# Shaping a minibinder against a YgjP-like metallopeptidase

The target was a YgjP-like metallopeptidase domain-containing protein from Clostridium sp. DSM 8431, or possibly one domain of it. Its binding site spanned several strands, their connecting loops and a neighbouring helix.

Target sequence: MFLGEVYKKVVIEQEFLKREFVCIDKDRLLINVKNKENELKVLEKFFREQCKTYIKEIVKEYISITGLVPKEIKIKEQKTKWGCCTYDNRIFINWKLIMARKSAIKYVIVHEMCHILEKNHSKNFWNKVNEFFPNYKIEDIYLKENGYLMKLKN

The starting design, a 79-residue minibinder: SELEELLRRIARRLAGPLGREPSLEEVVDILQDYLPLISDEGAVAVFTMDELVRKLEEYIRLARTKSPEEVAEILRREQ

The predicted pose of the binder on its target:
């Protein structure tokens, strides 16, 4: 899955190109590798790069909507959560989030941006989340129910 | 093969920019020269098909008049 959509994974093994690369072509994800054992490493790098690009776009969008400006936005490897916001307003997003549908990705980003205003999960915090992302509970449930599917392995 | 199919799709897309459809061998040579300029060994470049074609077109244009070193410098700045 990528952005909540199912792509046909196509592994292309070849030895003569000096570099490995991924090409997105319609509903196909073309994974060009020098040998088959590199498939998962190449796919992870693809997801990390796409996550970095997409969350920067979404953060720019929500800065315009909310007026909330994080000091930093980065991706990280995380085992137990989709994102966090530090005391000094730096946001880190689990790169596996890129596999979720777009609305769920946007919810997580809004959630972490609201921590600029409220550092804990108080009533005021959830009121702000609801203000900027109405019906956020739908996405929260989606992530709880489907999060285990968001991994590189079939 | 899937590789041959990918190369053919690239060749067809480059036909407009080049004024003629390159052979599959020409596409391989272009990719082999281009990819190391924008990606270090062990790194993985990511493209949509449209992006790949645009970047290959730019590379081909630059390579006509500039040294490999000059092309590499220009492409690194644009990343």
């Amino acid at each position: 899955m990528f952005l909540g959509e199912v792509y046909k994974k196509v592994v292309i093994e070849q030895e003569f190109l000096k570099r490995e690369f991924v090409c997105i072509d319609k509903d196909r994800l073309l994974i060009n590798v020098k040998n088959k054992e590199n498939e998962l490493k190449v796919l992870e790098k693809f997801f990390r790069e796409q996550c970095k690009t997409y969350i920067k776009e979404i953060v720019k969008e929500y800065i315009s909507i909310t007026g909330l400006v994080p000091k930093e936005i980065k991706i990280k490897e995380q085992k137990t959560k989709w994102g966090c916001c530090t005391y000094d307003n730096r946001i880190f997003i689990n790169w596996k989030l890129i596999m979720a549908r777009k609305s769920a990705i946007k919810y997580v980003i809004v959630h972490e941006m609201c921590h600029i205003l409220e550092k804990n999960h108080s009533k005021n915090f959830w009121n702000k989340v609801n203000e900027f992302f109405p019906n956020y509970k739908i996405e929260d449930i989606y992530l709880k129910e489907n999060g285990y599917l968001m991994k590189l392995k079939n | 093969s899937e590789l041959e199919e990918l190369l053919r799709r690239i060749a067809r897309r480059l036909a407009g920019p080049l004024g003629r459809e390159p052979s599959l061998e020409e596409v391989v040579d272009i990719l082999q020269d281009y990819l190391p300029l924008i990606s270090d060994e062990g790194a993985v470049a990511v493209f949509t098909m449209d992006e790949l074609v645009r970047k290959l077109e730019e590379y081909i244009r630059l390579a006509r008049t500039k040294s490999p070193e000059e092309v590499a410098e220009i492409l690194r700045r644009e990343q």

All structures and binding outcomes here were predicted by computer, and none was measured. Each mutant was made from the running best and compared with it.

## The loop and the first two helices

The first mutant put glutamate in place of Asp40 and serine in place of Ala45. In the binder's loop, Asp40 grazed the target's Arg19, while Ala45 shared a backbone hydrogen bond with target Val22. Computed binding was essentially unaltered, and the starting design stayed. Ser45 kept the bond, as a backbone contact might be expected to allow, and Glu40 gained a backbone hydrogen bond to Arg19.

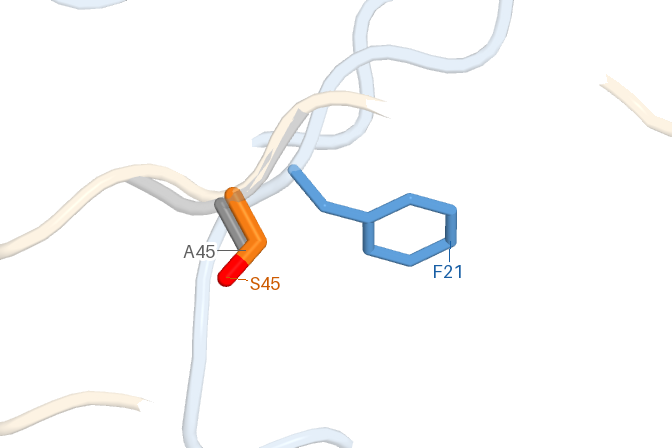
Serine in place of binder Ala45 near target Phe21, with the old side chain gray, the new one orange and the target residue blue. Only one of the repeated predictions is pictured each time, with dashes for its possible hydrogen bonds; only those that persist from model to model count as bonds in the text.

Next came asparagine in place of Leu3, which lay against the target's Ile12 and Phe16, and leucine in place of Gln32, which rested on its Lys18. This variant was predicted to bind far worse. No reliable pose emerged, though a polar side chain plausibly suited the greasy patch around Ile12 poorly.

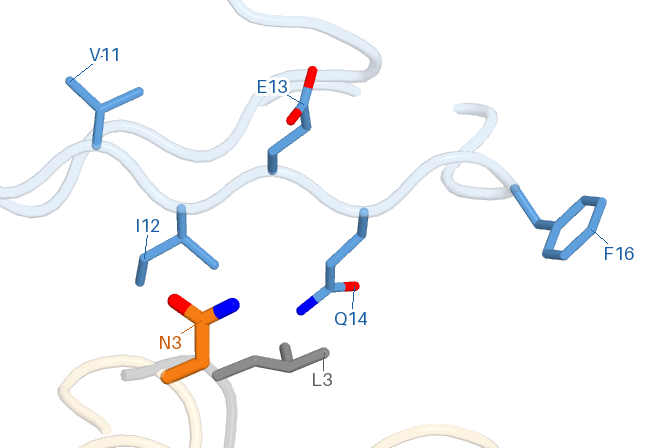
Asparagine in place of binder Leu3, near target Ile12, Gln14 and Phe16.

Arginine in place of Gln32, beside target Lys18, was paired with glutamate in place of Ser39, which had a backbone hydrogen bond to target Arg19. With both, the complex was expected to be about as stable as before, and neither was kept. Arg32 still touched Lys18 and bonded to the target's Phe16 backbone, while Glu39 had no lasting contact. Gains and losses may have cancelled.

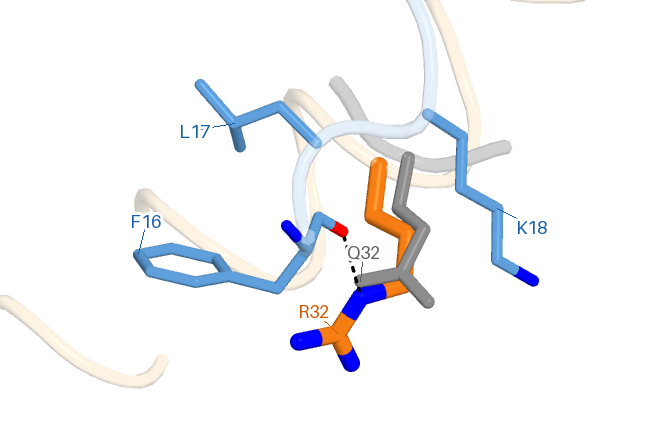
Arginine in place of binder Gln32, near target Phe16, Leu17 and Lys18.

Arginine then went in place of Glu5, a salt-bridge partner of target Arg28, and methionine in place of Glu41, which brushed target Arg19. Predicted binding went down. The pose was uncertain, but setting a positive charge opposite Arg28 could have turned attraction into repulsion.

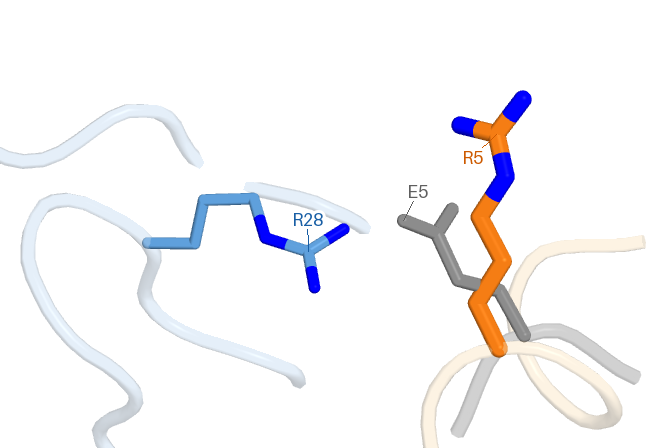
Arginine in place of binder Glu5, near target Arg28.

Another mutant had alanine in place of both Leu6, which met target Ile12, and Pro36, which leaned on target Lys18 and Arg19. The modelled interaction was weakened. Ala6 only skimmed the target's Leu30 and Ala36 its Arg19, suggesting that the smaller side chains left space unfilled.

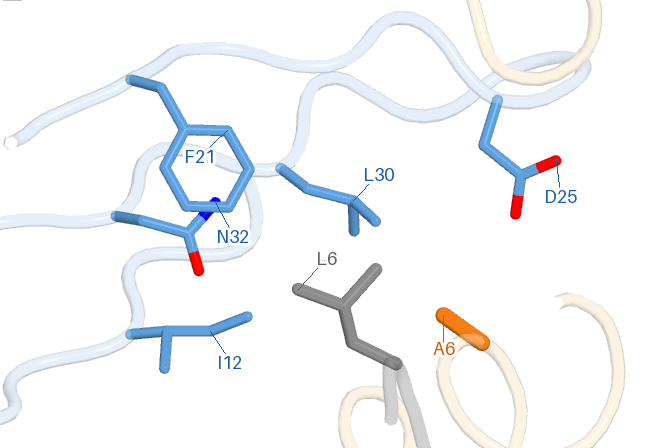
Alanine in place of binder Leu6, near target Ile12, Leu30 and Asn32.

Valine in place of Leu6, against target Ile12, came with tyrosine in place of Phe47, a strand residue that touched target Phe21 and paired with the backbone of Val22 and Ile24. Computed binding was far weaker, with no dependable pose. Valine's shorter reach or tyrosine's added hydroxyl might have been responsible.

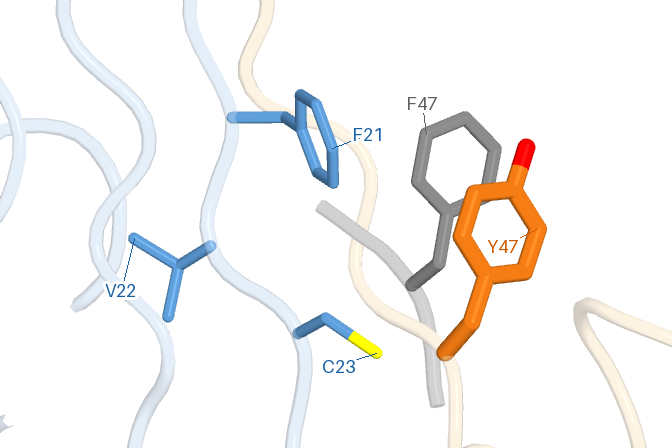
Tyrosine in place of binder Phe47, near target Phe21, Val22 and Cys23.

## The loop's edge and the start of the first helix

Glutamate went in place of both Asp40 and Ala43, loop residues that lightly touched the target's Arg19 and Glu20, respectively. The variant was predicted to bind better and became the running best. Both new side chains stayed peripheral, so their own contacts did not explain the gain. Elsewhere, binder Glu41 formed a salt bridge with target Lys34, and binder Leu3 traded target Phe16 for Gln14.

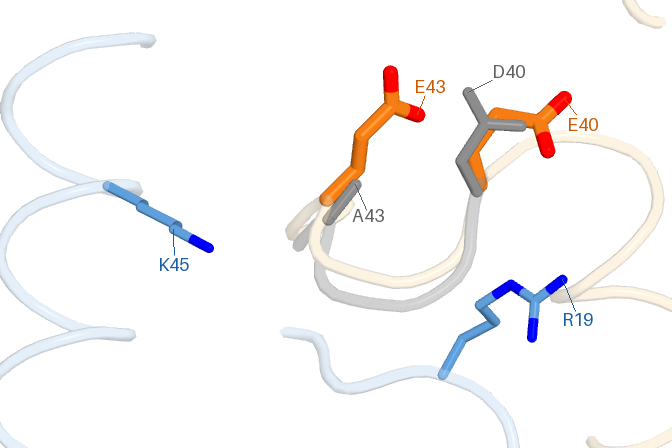
Glutamate in place of binder Asp40 and Ala43, near target Arg19 and Lys45.

On this background came threonine in place of Leu3, then against target Ile12 and Gln14, and arginine in place of Gly42, which had a backbone hydrogen bond to target Lys45. The complex was expected to be less stable. Thr3 kept only Gln14, and Arg42 bonded to target Arg19 instead of Lys45. Lost hydrophobic packing or a rearranged loop could account for this.

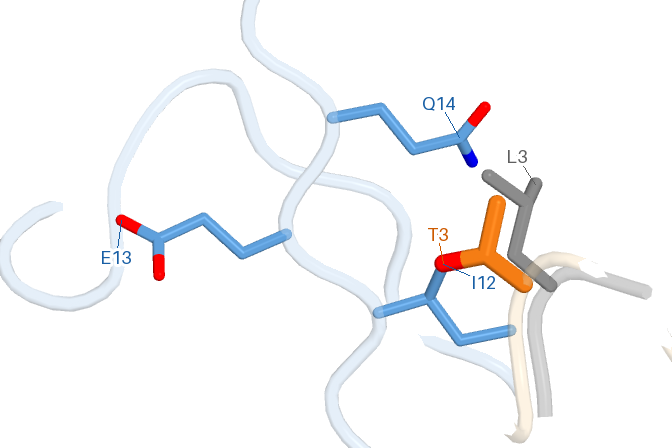
Threonine in place of binder Leu3, near target Ile12, Glu13 and Gln14.

Aspartate returned in place of Glu40, at the fringe of target Arg19, alongside phenylalanine in place of Ala45, the backbone partner of target Val22. Predicted binding fell sharply. Both positions kept their contacts, but binder Gln32 and Pro36 let go of target Lys18. Accommodating the bulky ring may have shifted the second helix.

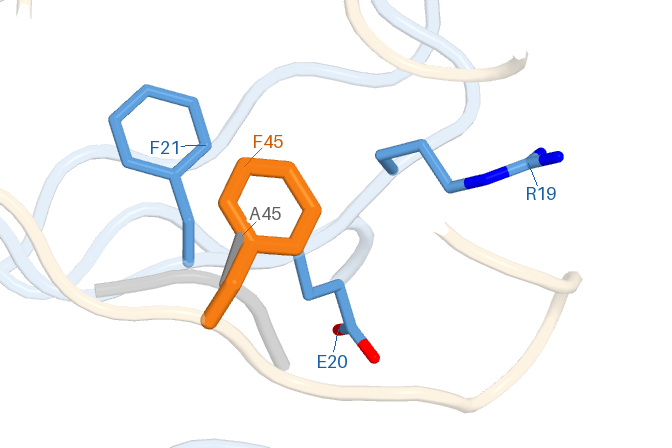
Phenylalanine in place of binder Ala45, near target Arg19, Glu20 and Phe21.

The next mutant had leucine in place of Glu2 and methionine in place of Leu52. Glu2 lay on the target's Val10 and Ile12 and formed a salt bridge with its Arg28, while Leu52, in the third helix, scarcely reached its Phe21 and Cys23. The predicted interaction was weakened. Met52 settled against those two residues, but Leu2 retained only Val10, so the losses there may have outweighed the added packing.

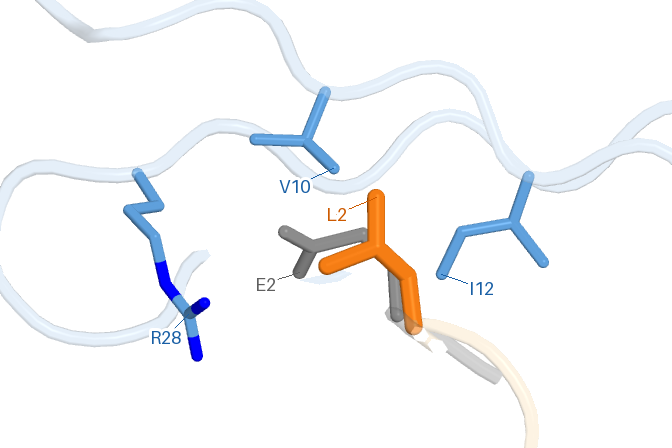
Leucine in place of binder Glu2, near target Val10, Ile12 and Arg28.

## The paired strand and the helix faces

Aspartate in place of Leu6 and glutamine in place of Phe47 changed the side chains covering target Ile12 and Phe21. Computed binding was far weaker. The binder could not be placed reliably, probably because charged and polar groups were poor partners for these hydrophobic surfaces.

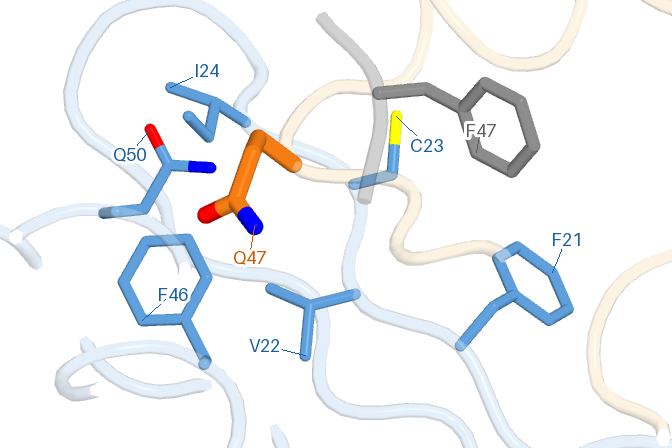
Glutamine in place of binder Phe47, laid onto the earlier design's pose near target Phe21, Val22 and Ile24.

Alanine in place of Leu6, next to target Ile12, was tried again, now with asparagine in place of Val46, which touched the target's Phe46. This variant was predicted to bind much worse. Asn46 kept that contact and added a hydrogen bond to target Gln50, while Ala6 lost Ile12. The new bond apparently could not repay the loss of nonpolar surface.

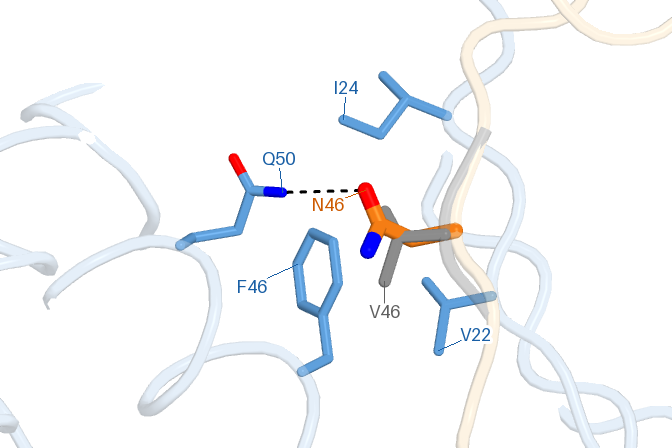
Asparagine in place of binder Val46, near target Val22, Ile24, Phe46 and Gln50.

Glutamine went in place of Glu2, the partner of target Val10, Ile12 and Arg28, and glutamate in place of Leu35, which sat against target Arg19 and Phe21. The complex was expected to be far less stable. Without a trustworthy pose, a lost salt bridge and a charge forced against Phe21 were both possible causes.

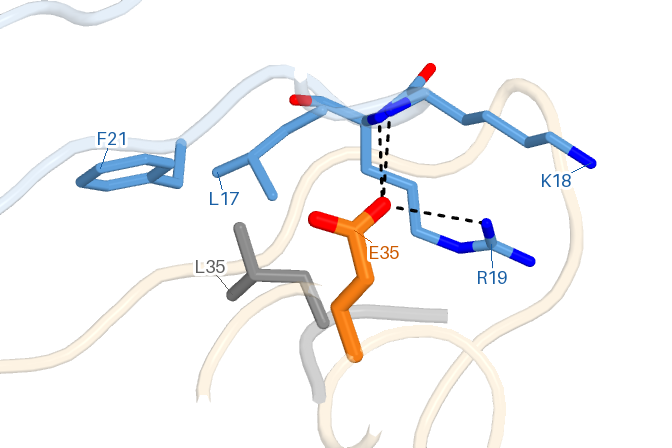
Glutamate in place of binder Leu35, near target Arg19 and Phe21.

Glutamate in place of Pro36, which rested on target Lys18 and Arg19, accompanied leucine in place of Glu43, which grazed target Glu20. Predicted binding dropped steeply, and no convincing pose remained. Together with the earlier alanine at position 36, this suggested that proline's shape mattered, although neither mutation was tested alone.

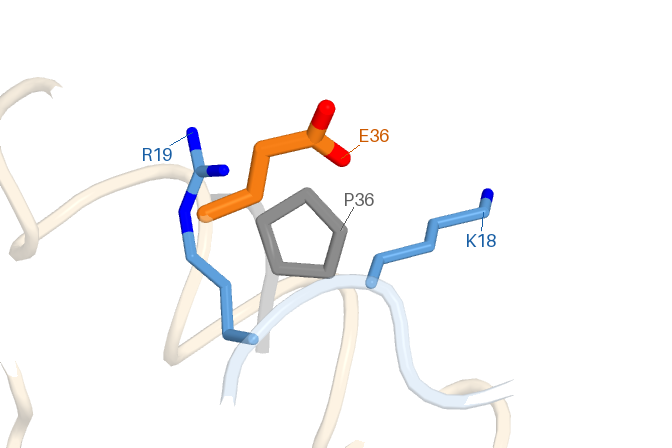
Glutamate in place of binder Pro36, near target Lys18 and Arg19.

Methionine in place of Leu6, against target Ile12, was combined with proline in place of Ala45, opposite target Val22. The modelled interaction was strengthened, and both mutations joined the running best. Met6 kept Ile12 and also reached the target's Leu30 and Asn32. Pro45 preserved the backbone bond and added packing against target Phe21. Methionine's reach, a stiffer approach to the binder's strand, or both may have helped.

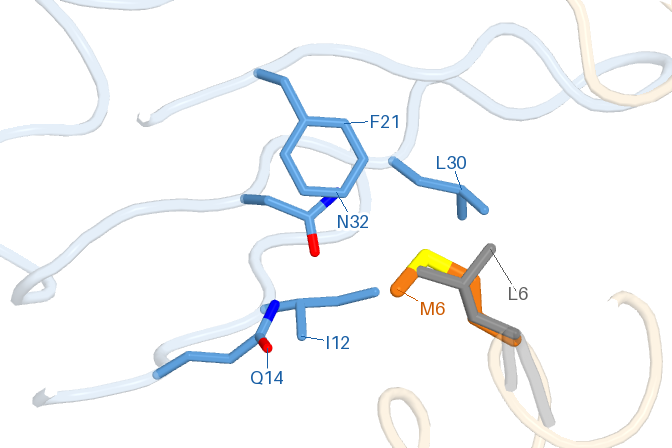
Methionine in place of binder Leu6, near target Ile12, Leu30 and Asn32.

## Around the strand and the third helix

Proline then went in place of Glu41, which only brushed target Arg19, and phenylalanine in place of Val46, which touched target Phe46. Computed binding was tighter, making this the running best. Pro41 rested on Arg19, while the binder's new ring reached the target's Val22, Ile24, Phe46 and Gln50. It probably filled the space between strand and helix more fully, though its effect could not be separated from proline's.

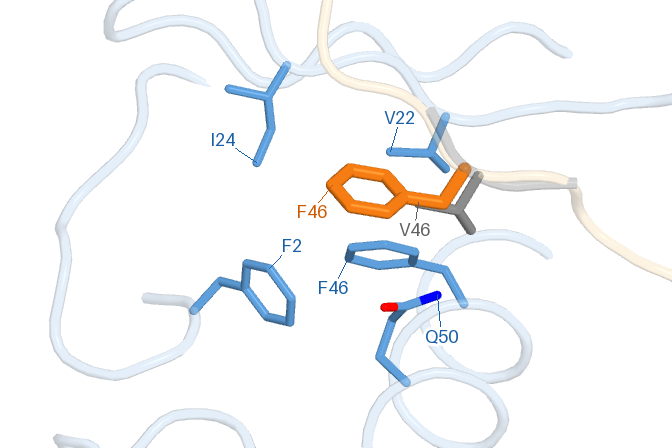
Phenylalanine in place of binder Val46, near target Val22, Ile24, Phe46 and Gln50.

Methionine in place of Glu40, by then backbone-bonded to target Arg19, came with alanine in place of Met49, which lay on target Cys23 and Asp25 and bonded to the Ile24 backbone. The variant was predicted to bind worse. Ala49 kept Ile24 and Asp25 but lost Cys23, and Met40 lost the bond to Arg19. Either loss could have contributed.

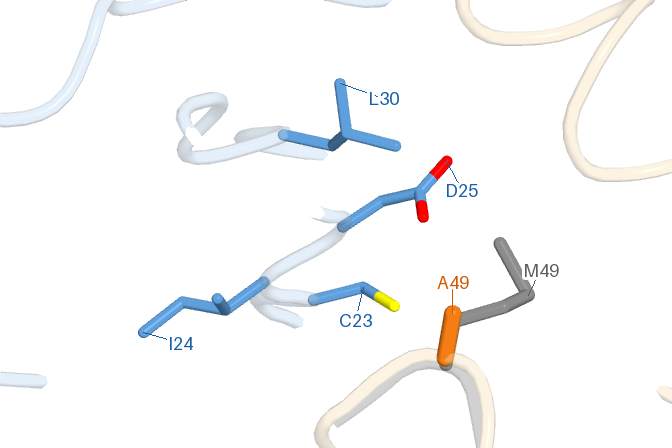
Alanine in place of binder Met49, near target Cys23, Ile24 and Asp25.

Tyrosine went in place of Leu35, against target Arg19 and Phe21, and alanine in place of Glu40, another partner of Arg19. The complex was expected to be much less stable. Tyr35 kept both neighbours, but Ala40 lost the backbone bond, and binder Gln32 and Pro36 came away from target Lys18. The larger ring may have displaced the second helix.

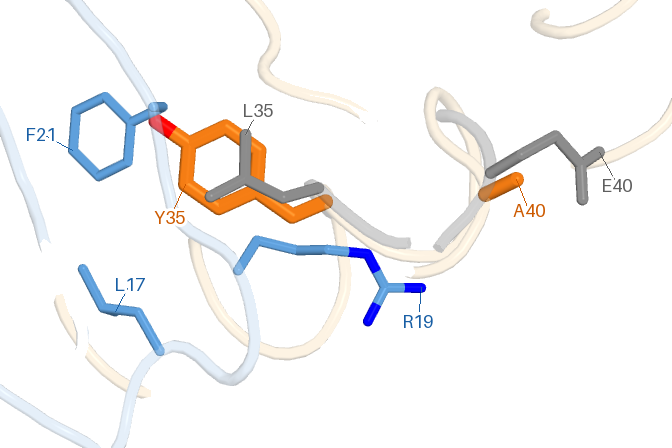
Tyrosine in place of binder Leu35 and alanine in place of Glu40, near target Leu17, Arg19 and Phe21.

Tyrosine was also put in place of both Leu35, beside target Arg19 and Phe21, and Met49, beside target Cys23, Ile24 and Asp25. Predicted binding went far down, leaving no reliable pose. Crowding at position 35 was again plausible, though the second ring could have shared the blame.

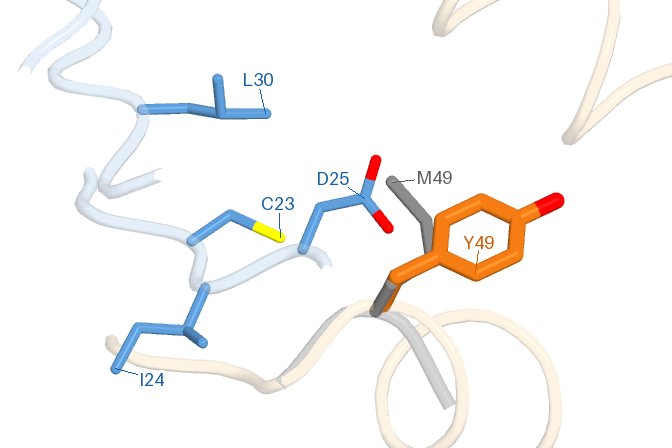
Tyrosine in place of binder Met49, near target Cys23, Ile24, Asp25 and Leu30.

## The interface as a whole

The overall best design carried Met6, Glu40, Pro41, Glu43, Pro45 and Phe46. It was predicted to bind far better than the start, with a confidently modelled interface.

Final sequence: SELEEMLRRIARRLAGPLGREPSLEEVVDILQDYLPLISEPGEVPFFTMDELVRKLEEYIRLARTKSPEEVAEILRREQ

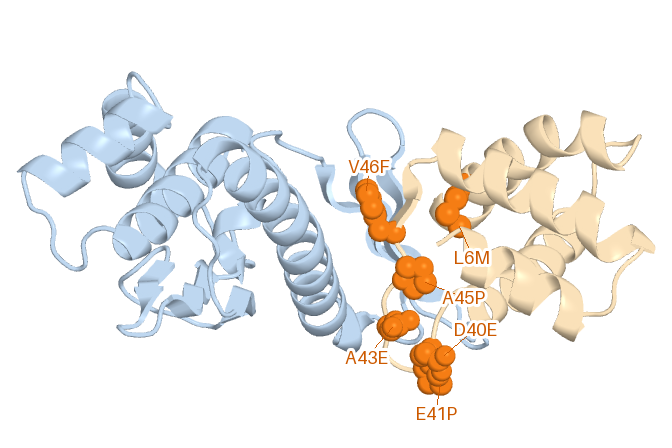
The final complex, with the target pale blue, the binder pale orange and the side chains that differ from the start as orange spheres.

The predictions favored a binder that paired its backbone with the target's Val22 and Ile24 and surrounded that pairing with nonpolar side chains. Binder Pro45 and Phe47 covered target Phe21, an aromatic ring at position 46 reached toward the target's helix, and Met49 covered its Cys23. On the first helix, they favored leucine at 3 and a long hydrophobic residue at 6 against target Ile12, with glutamates at 2 and 5 facing target Arg28. Binder Leu35, Pro36 and the following loop, with Glu40 and Pro41, held the region around target Arg19.

Because mutations came in pairs, these preferences remained inferences. The predictions argued against polar residues at binder position 3, short or charged ones at 6, polar groups at 47, and removing the acids at 2 and 5. They also disfavored replacing Pro36 or Met49, putting glutamate or tyrosine at 35, and placing a bulky ring at 45.